# Mutating a nanobody against a DUF1330 domain-containing protein

Target, a DUF1330 domain-containing protein from Rhodospirillales: MAAYVIYNLTELVDEKAMGDYVQKFNAMFGKYDGKVLAIAPDFDVLEGDWNAERVVIIEFADMHALKRWHDADEYHPLIKLRQSAARGDMIALTGLG

Starting nanobody, numbered sequentially rather than by an antibody scheme: QVQLQESGGGLVQPGGSLRLSCSASGSDFRIFTMGWYRQALGKQRELVANISPRGRTKYIDSVKGRFTISRDNAKNMVYLQMNSLKPEDTAVYFCNAIGLGKTPSEGLQDYWGQGTQVTVSS

A model of the two together, with the target as the first chain:
Amino acid sequence: MAAYVIYNLTELVDEKAMGDYVQKFNAMFGKYDGKVLAIAPDFDVLEGDWNAERVVIIEFADMHALKRWHDADEYHPLIKLRQSAARGDMIALTGLG
Amino acid sequence: QVQLQESGGGLVQPGGSLRLSCSASGSDFRIFTMGWYRQALGKQRELVANISPRGRTKYIDSVKGRFTISRDNAKNMVYLQMNSLKPEDTAVYFCNAIGLGKTPSEGLQDYWGQGTQVTVSS
């Protein structure tokens, strides 16, 4: 069953630090077999109050693959860098396929 | 590529007002946090105000209540309304566009205008 990360970036605090994060993320992410499906700074709010500046959606083959990435020792420092650069919430969920 | 051009600077008396404009040319203006920075003679460039793609604003304390940043995404314009100007506001004001690209391979994009002089003199 495919698994998904949804990252809801609510406030970008430090654009240069976020740029550094993105560069480092791109350098390491290829070995985790994830697929970035959406990077959405320009989205439409159809209903309700959606408090985000950017939404990111990443697909993995399953939840084990997703957690192998998120829990990786090499990713841990990048989590800290990302959180220093932005406020947001990240969830993981299992898809139907 | 984004090209930025400022206008609206000039000489004004203390207590006066000016409105700075920044015209952005190029694609995807809507993805950028737009900002105004200033640099007084002999000082480092400092943030004055910025406005996110979705309209979230930030101001330094010394300009809160006096300056207002706004954007018009349809016209690719950002504005800085400056009221109750003080001699301490004298500086070259720069327009900035900073943002992340729409694809994973794009990195941070950071563009600057040439600057416009604001002089507040008694």

All structures and binding effects here were computed, and however plausible, none was measured.

## Design 1

S52→T/P104→Y/E106→T/D110→N was predicted to bind more weakly than the starting nanobody, the first baseline. In that baseline, CDR2's S52 hydrogen-bonded to target E53, while CDR3's P104 lay against target V36 and I39, its backbone bonded to N26. Binder E106 and D110 only grazed the target. The variant had no reliable pose, so no single mutation could be blamed.

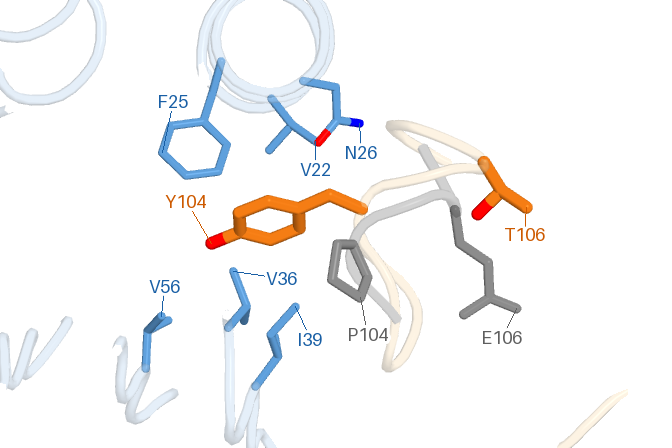
P104→Y and E106→T near target V22, N26 and I39, with old side chains gray, new ones orange and target residues blue. Throughout, dashed lines are the polar contacts of just the one model drawn; some don't hold up in repeat predictions, and the text doesn't count them.

## Design 2

R56→N/E106→R also weakened predicted binding. CDR2's R56 had formed a salt bridge with target E11, which neutral asparagine cannot do. That loss may have mattered, but the pose was uncertain and position 106 had reversed charge too.

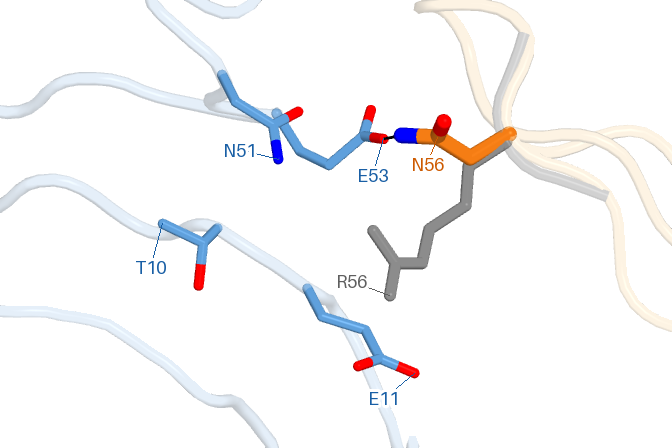
R56→N near target T10, E11 and E53.

## Design 3

S52→R/L100→I left predicted binding about the same and was not kept. Binder R52 reached the target's acidic E15 and E53 with salt bridges. In CDR3, I100 retained leucine's contact with target M18 and its backbone bond to target R54, but lost V22. Gains and losses may have cancelled.

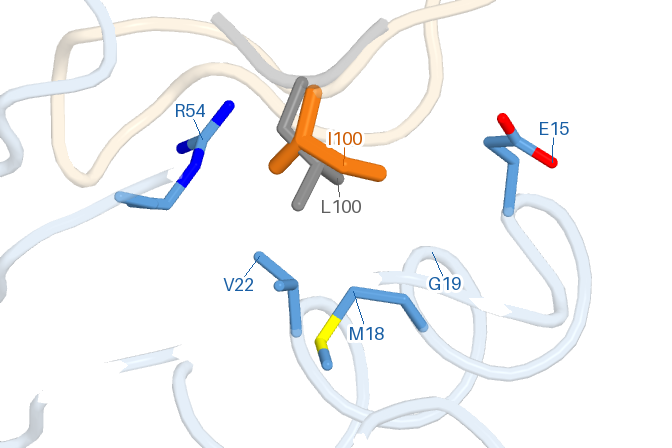
L100→I near target M18, V22 and R54.

## Design 4

For R56→K/K102→F, the prediction was weaker binding. Lysine preserved the charge facing target E11, whereas phenylalanine removed one from a CDR3 position that had just brushed target I39. Without a trustworthy pose, the cause stayed unclear.

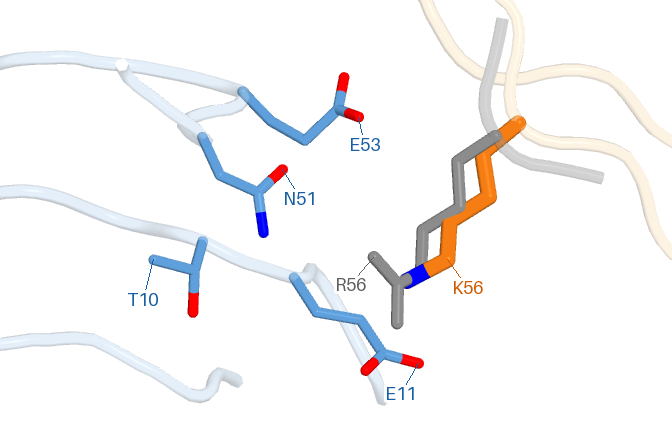
R56→K near target E11 and E53.

## Design 5

S52→G/P104→K was predicted to bind more weakly and could not be placed confidently. Glycine removed the hydroxyl that had bonded to target E53, and lysine put a charge where proline had met the nonpolar target residues V36 and I39. Either could have been costly.

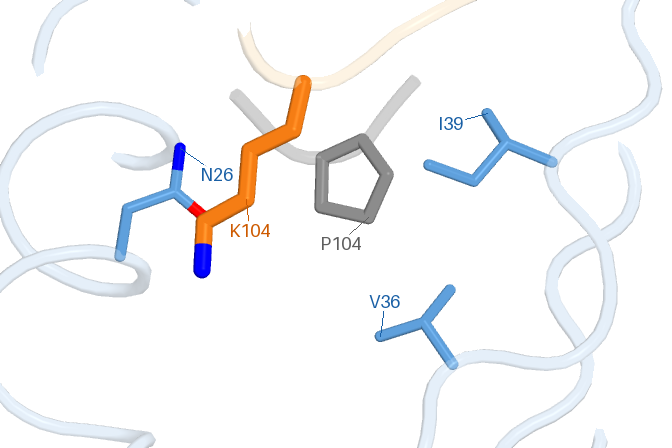
P104→K laid onto the baseline pose, near target N26, V36 and I39.

## Design 6

With P104→W/L108→K, predicted binding fell sharply. CDR3's L108 had rested against the target helix at E15, K16 and G19, so a lysine there might have been repelled by K16. The pose was unreliable, and tryptophan's own effect could not be separated.

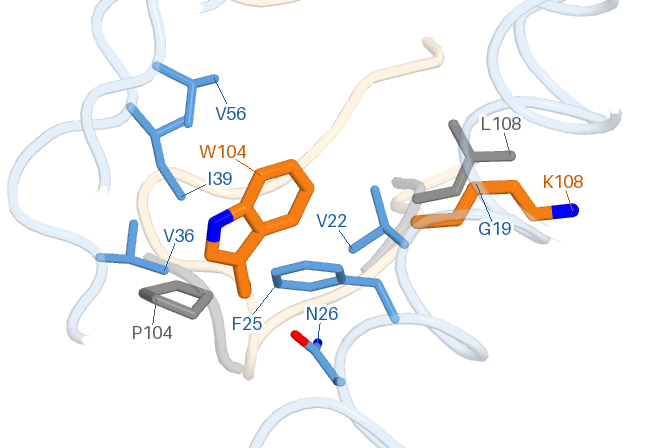
P104→W and L108→K near target G19, V22, F25 and I39.

## Design 7

R54→N/L100→D was predicted to bind much more weakly, with no dependable pose. Binder R54 had packed against and hydrogen-bonded to target F43 and E53. Binder L100 had covered target M18 and V22, a greasy surface that would offer aspartate little in return for shedding water.

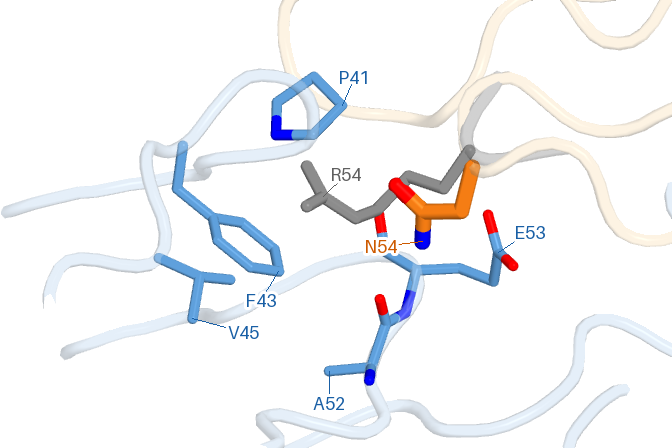
R54→N laid onto the baseline pose, near target F43, A52 and E53.

## Design 8

Weaker binding was predicted for L100→Y/L108→Y. Both leucines had lain along the target helix spanning E15 to V22. Tyrosines may have been too bulky there, though the uncertain pose could not confirm it.

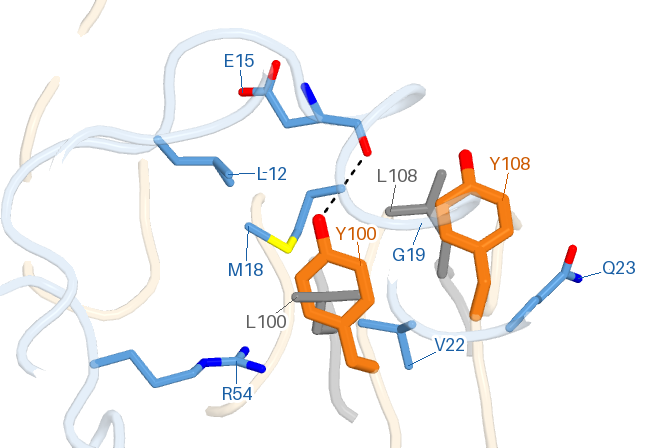
L100→Y and L108→Y near target E15, M18, G19 and V22.

## Design 9

L100→I/K102→R was predicted to bind more tightly and became the baseline. Where lysine had hardly touched the target, R102 lay against target P41 and formed a salt bridge with D42. I100 held on to target M18 and R54. Binder T33, I98 and G101 gained contacts with target E15, K16 and R54, respectively. Since L100→I had appeared in the neutral design 3, arginine was the likelier contributor, though it was never tested alone.

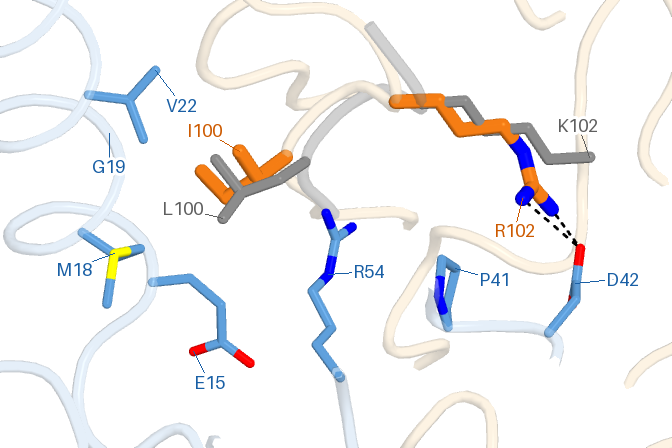
L100→I and K102→R near target M18, P41, D42 and R54.

## Design 10

R30→L/D110→Y was predicted to bind more weakly than this new baseline. CDR1's R30 had rested on target D42, but leucine only skimmed P41, and Y110 found no lasting partner. The recently gained contacts of binder T33 and I98 also disappeared. Acidic D42 may prefer a polar neighbour.

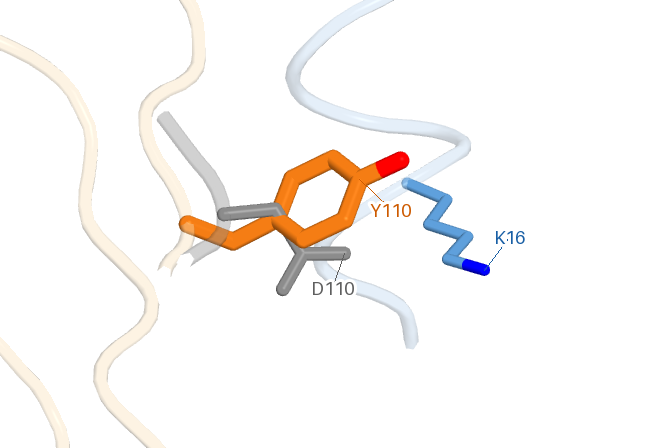
D110→Y near target K16.

## Design 11

I98→F/R102→F brought a large drop in predicted binding and no credible pose. Phenylalanine could not reproduce R102's salt bridge with target D42, and a second ring may have crowded target E15 and K16, where CDR3's I98 had fitted.

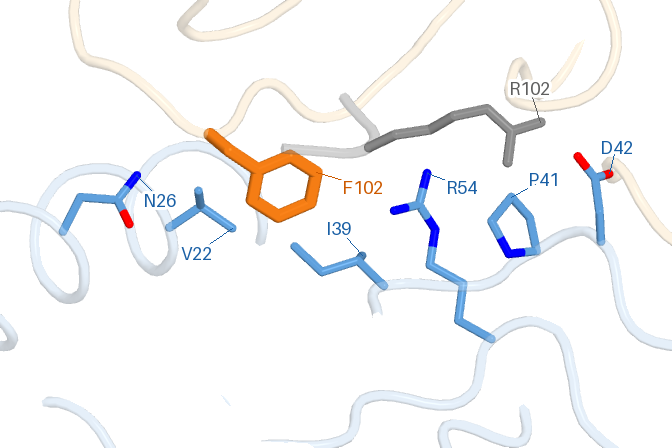
R102→F laid onto the baseline pose, near target P41, D42 and R54.

## Design 12

I98→K/I100→D/P104→I/L108→R was likewise predicted to bind far more weakly. Three nonpolar side chains that had contacted target E15, K16 and M18 became charged, plausibly disrupting CDR3's packing on the helix. With four mutations and an unresolved pose, this remained an inference.

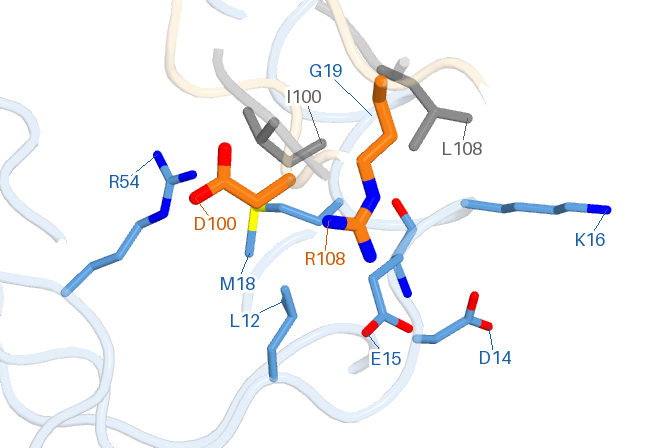
L108→R and I100→D laid onto the baseline pose, near target E15, K16 and M18.

## Design 13

R56→K/P104→W tightened predicted binding and was carried forward. Proline had packed only against target V36, whereas tryptophan spread across target Y21, V22, F25, I39 and V56 and kept the backbone bond to N26. This hydrophobic patch seemed well suited to a large ring. Binder I100 also gained target G19 and V22, while K56 kept a bond to the target T10 backbone but lost arginine's contacts with E11 and E53.

The contacts pointed to tryptophan as the main gain. Both mutations had appeared in weaker designs, which suggested that their earlier partners, K102→F and L108→K, or the older baseline had been responsible.

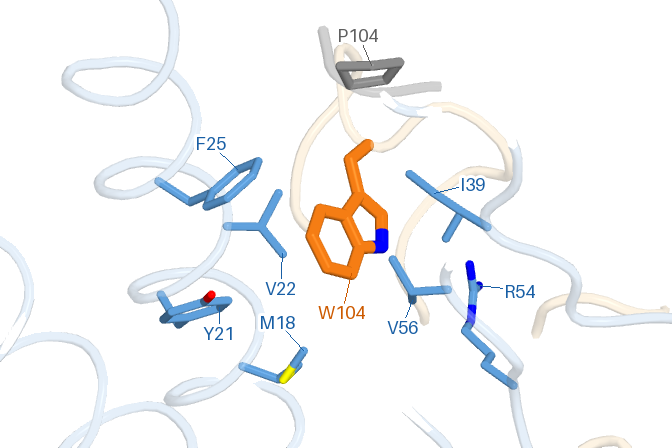
P104→W near target Y21, V22, F25, I39 and V56.

## Design 14

R30→Y/S52→K made no appreciable difference to predicted binding, so the baseline stood. Y30 replaced a salt bridge to target D42 with a hydrogen bond and packing. K52 traded serine's bond to target E53 for a salt bridge with E15. Binder K56 paired with target E11, but binder R54 lost contacts with target F43 and E53, perhaps offsetting the gains.

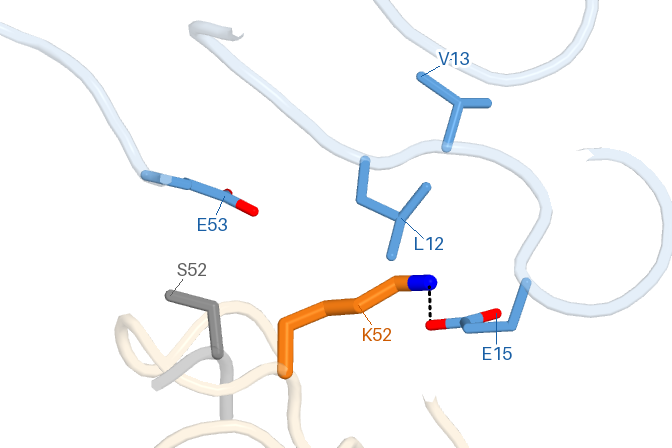
S52→K near target V13, E15 and E53.

## Design 15

R30→Y/S52→K/P53→R/R54→N was predicted to bind much more tightly and became the baseline. Y30 again bonded to target D42, and K52 added a bond to the target V13 backbone alongside its E15 salt bridge. Binder P53 had scarcely touched the target, but R53 hydrogen-bonded to the backbones of target P41 and E53. Binder N54 gave up arginine's contacts around target F43 and E53 and bonded to E11, which also paired with binder K56.

Only P53→R/R54→N distinguished this from design 14, so that pair made the difference in this background. Moving the arginine by one position apparently let CDR2 engage the target better. R54→N had thus not been harmful in every setting, casting more suspicion on L100→D in design 7.

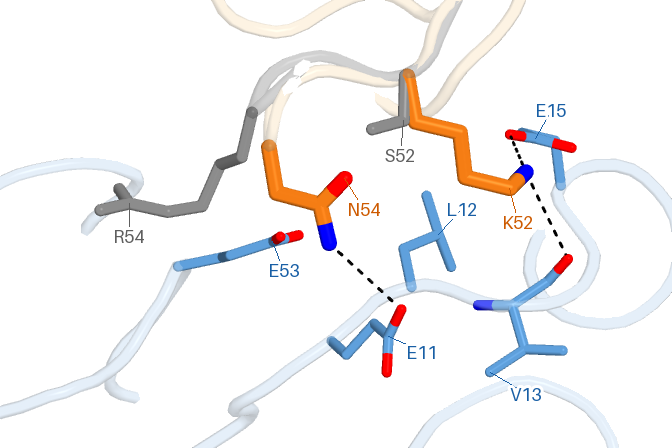
R54→N and S52→K, with the old binder laid onto the new pose, near target E11, V13, E15 and E53.

## Design 16

Predicted binding weakened greatly with I31→F/R53→K. CDR1's F31 still met target P41, and K53 kept both backbone bonds but no longer packed against target E53. Binder K52 and N54 lost their hydrogen bonds to target V13 and E11. CDR2 may have shifted, although these changes only partly explained so large a drop.

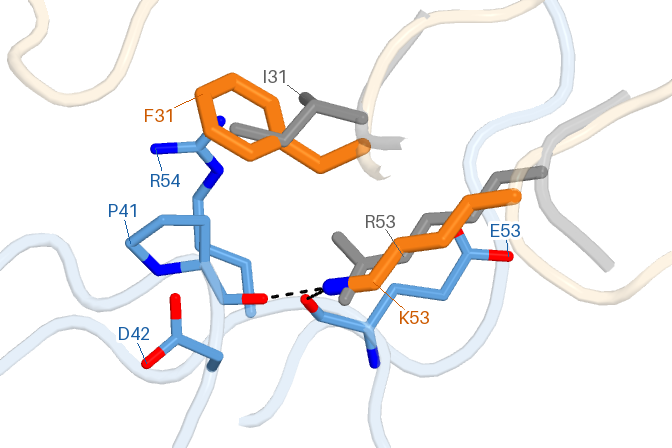
R53→K and I31→F near target P41, D42 and E53.

## Design 17

Y30→R/I98→L/R102→Y/W104→L was predicted to bind much more weakly. R30 regained its salt bridge with target D42, and L98 matched isoleucine's contacts. However, Y102 lost the links to target D42 and R54, and the smaller L104 gained target V36 but left Y21, V22 and V56. Binder D28 also came near the like-charged target D42. The losses at 102 and 104 seemed the likeliest causes.

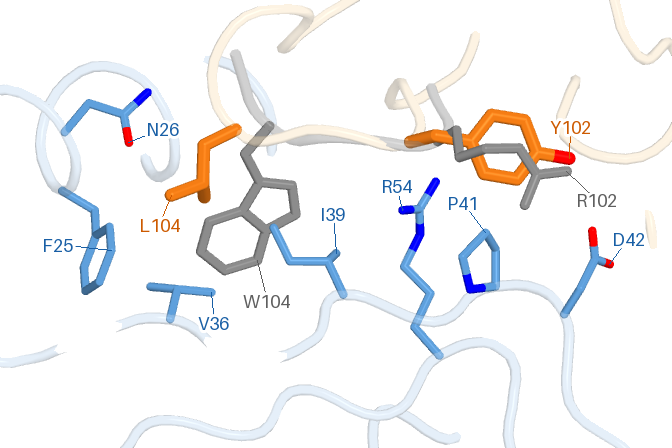
W104→L and R102→Y near target F25, I39, P41 and D42.

## Design 18

Y30→F/I31→V/R53→L/R102→S gave far weaker predicted binding and no convincing pose. All four binder positions had contacted target P41 or D42. The mutations removed a hydroxyl and two arginines and shortened I31, probably stripping much of the hold on that loop.

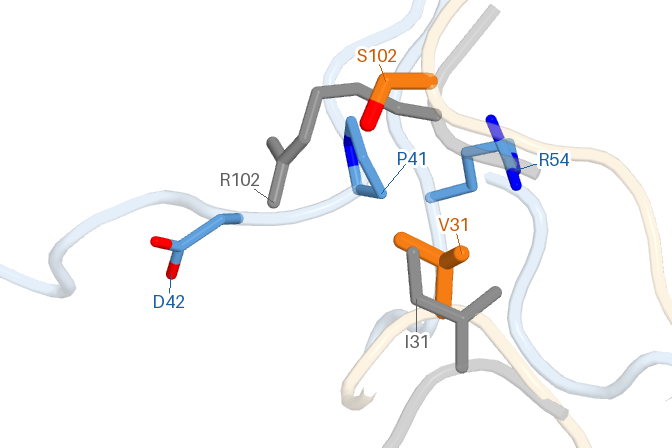
R102→S and I31→V near target P41, D42 and R54.

## Design 19

K56→R/G107→F was predicted to bind much more weakly. R56 kept the salt bridge with target E11 but lost lysine's packing there, and it remained near the like-charged target R87. F107 reached target Q23, where glycine had only grazed V22. These contacts did not account for the drop; replacing a flexible glycine may have strained CDR3.

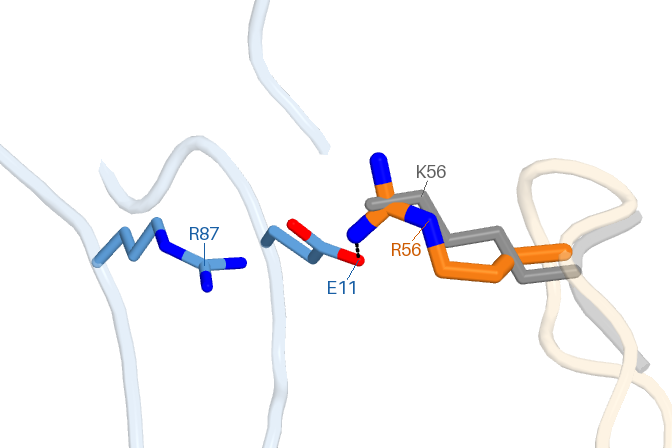
K56→R near target E11 and R87.

## What the predictions favor

Design 15 was the best overall, with a confidently modelled interface and much tighter predicted binding than the start. It combined R30→Y/S52→K/P53→R/R54→N/R56→K/L100→I/K102→R/P104→W.

Final nanobody: QVQLQESGGGLVQPGGSLRLSCSASGSDFYIFTMGWYRQALGKQRELVANIKRNGKTKYIDSVKGRFTISRDNAKNMVYLQMNSLKPEDTAVYFCNAIGIGRTWSEGLQDYWGQGTQVTVSS

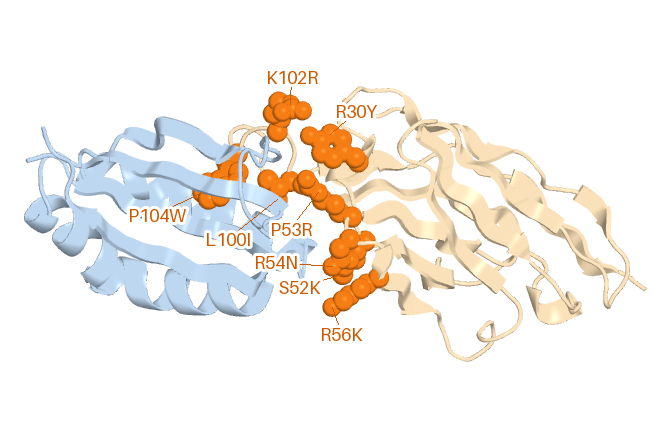
The final complex, with the target pale blue, the binder pale orange and side chains that differ from the start as orange spheres.

In CDR3, the predictions favored tryptophan at 104 on the target's hydrophobic patch around F25, and arginine at 102 against target P41 and D42. They favored aliphatic side chains at 98, 100 and 108 along the helix carrying target E15, K16 and M18, with binder backbone bonds to target R54 and N26.

In CDR2, they favored positive and polar side chains: K52 for target E15, R53 for the target P41 and E53 backbones, and N54 and K56 for target E11. In CDR1, they favored a hydrogen-bond donor at 30 for target D42, with I31 against target P41.

Because mutations were always tested in combination, the warnings are tentative. The predictions argued against charges or aromatic rings at binder 98, 100 and 108, removing the positive charge at 102, shrinking W104, and replacing R53 or G107.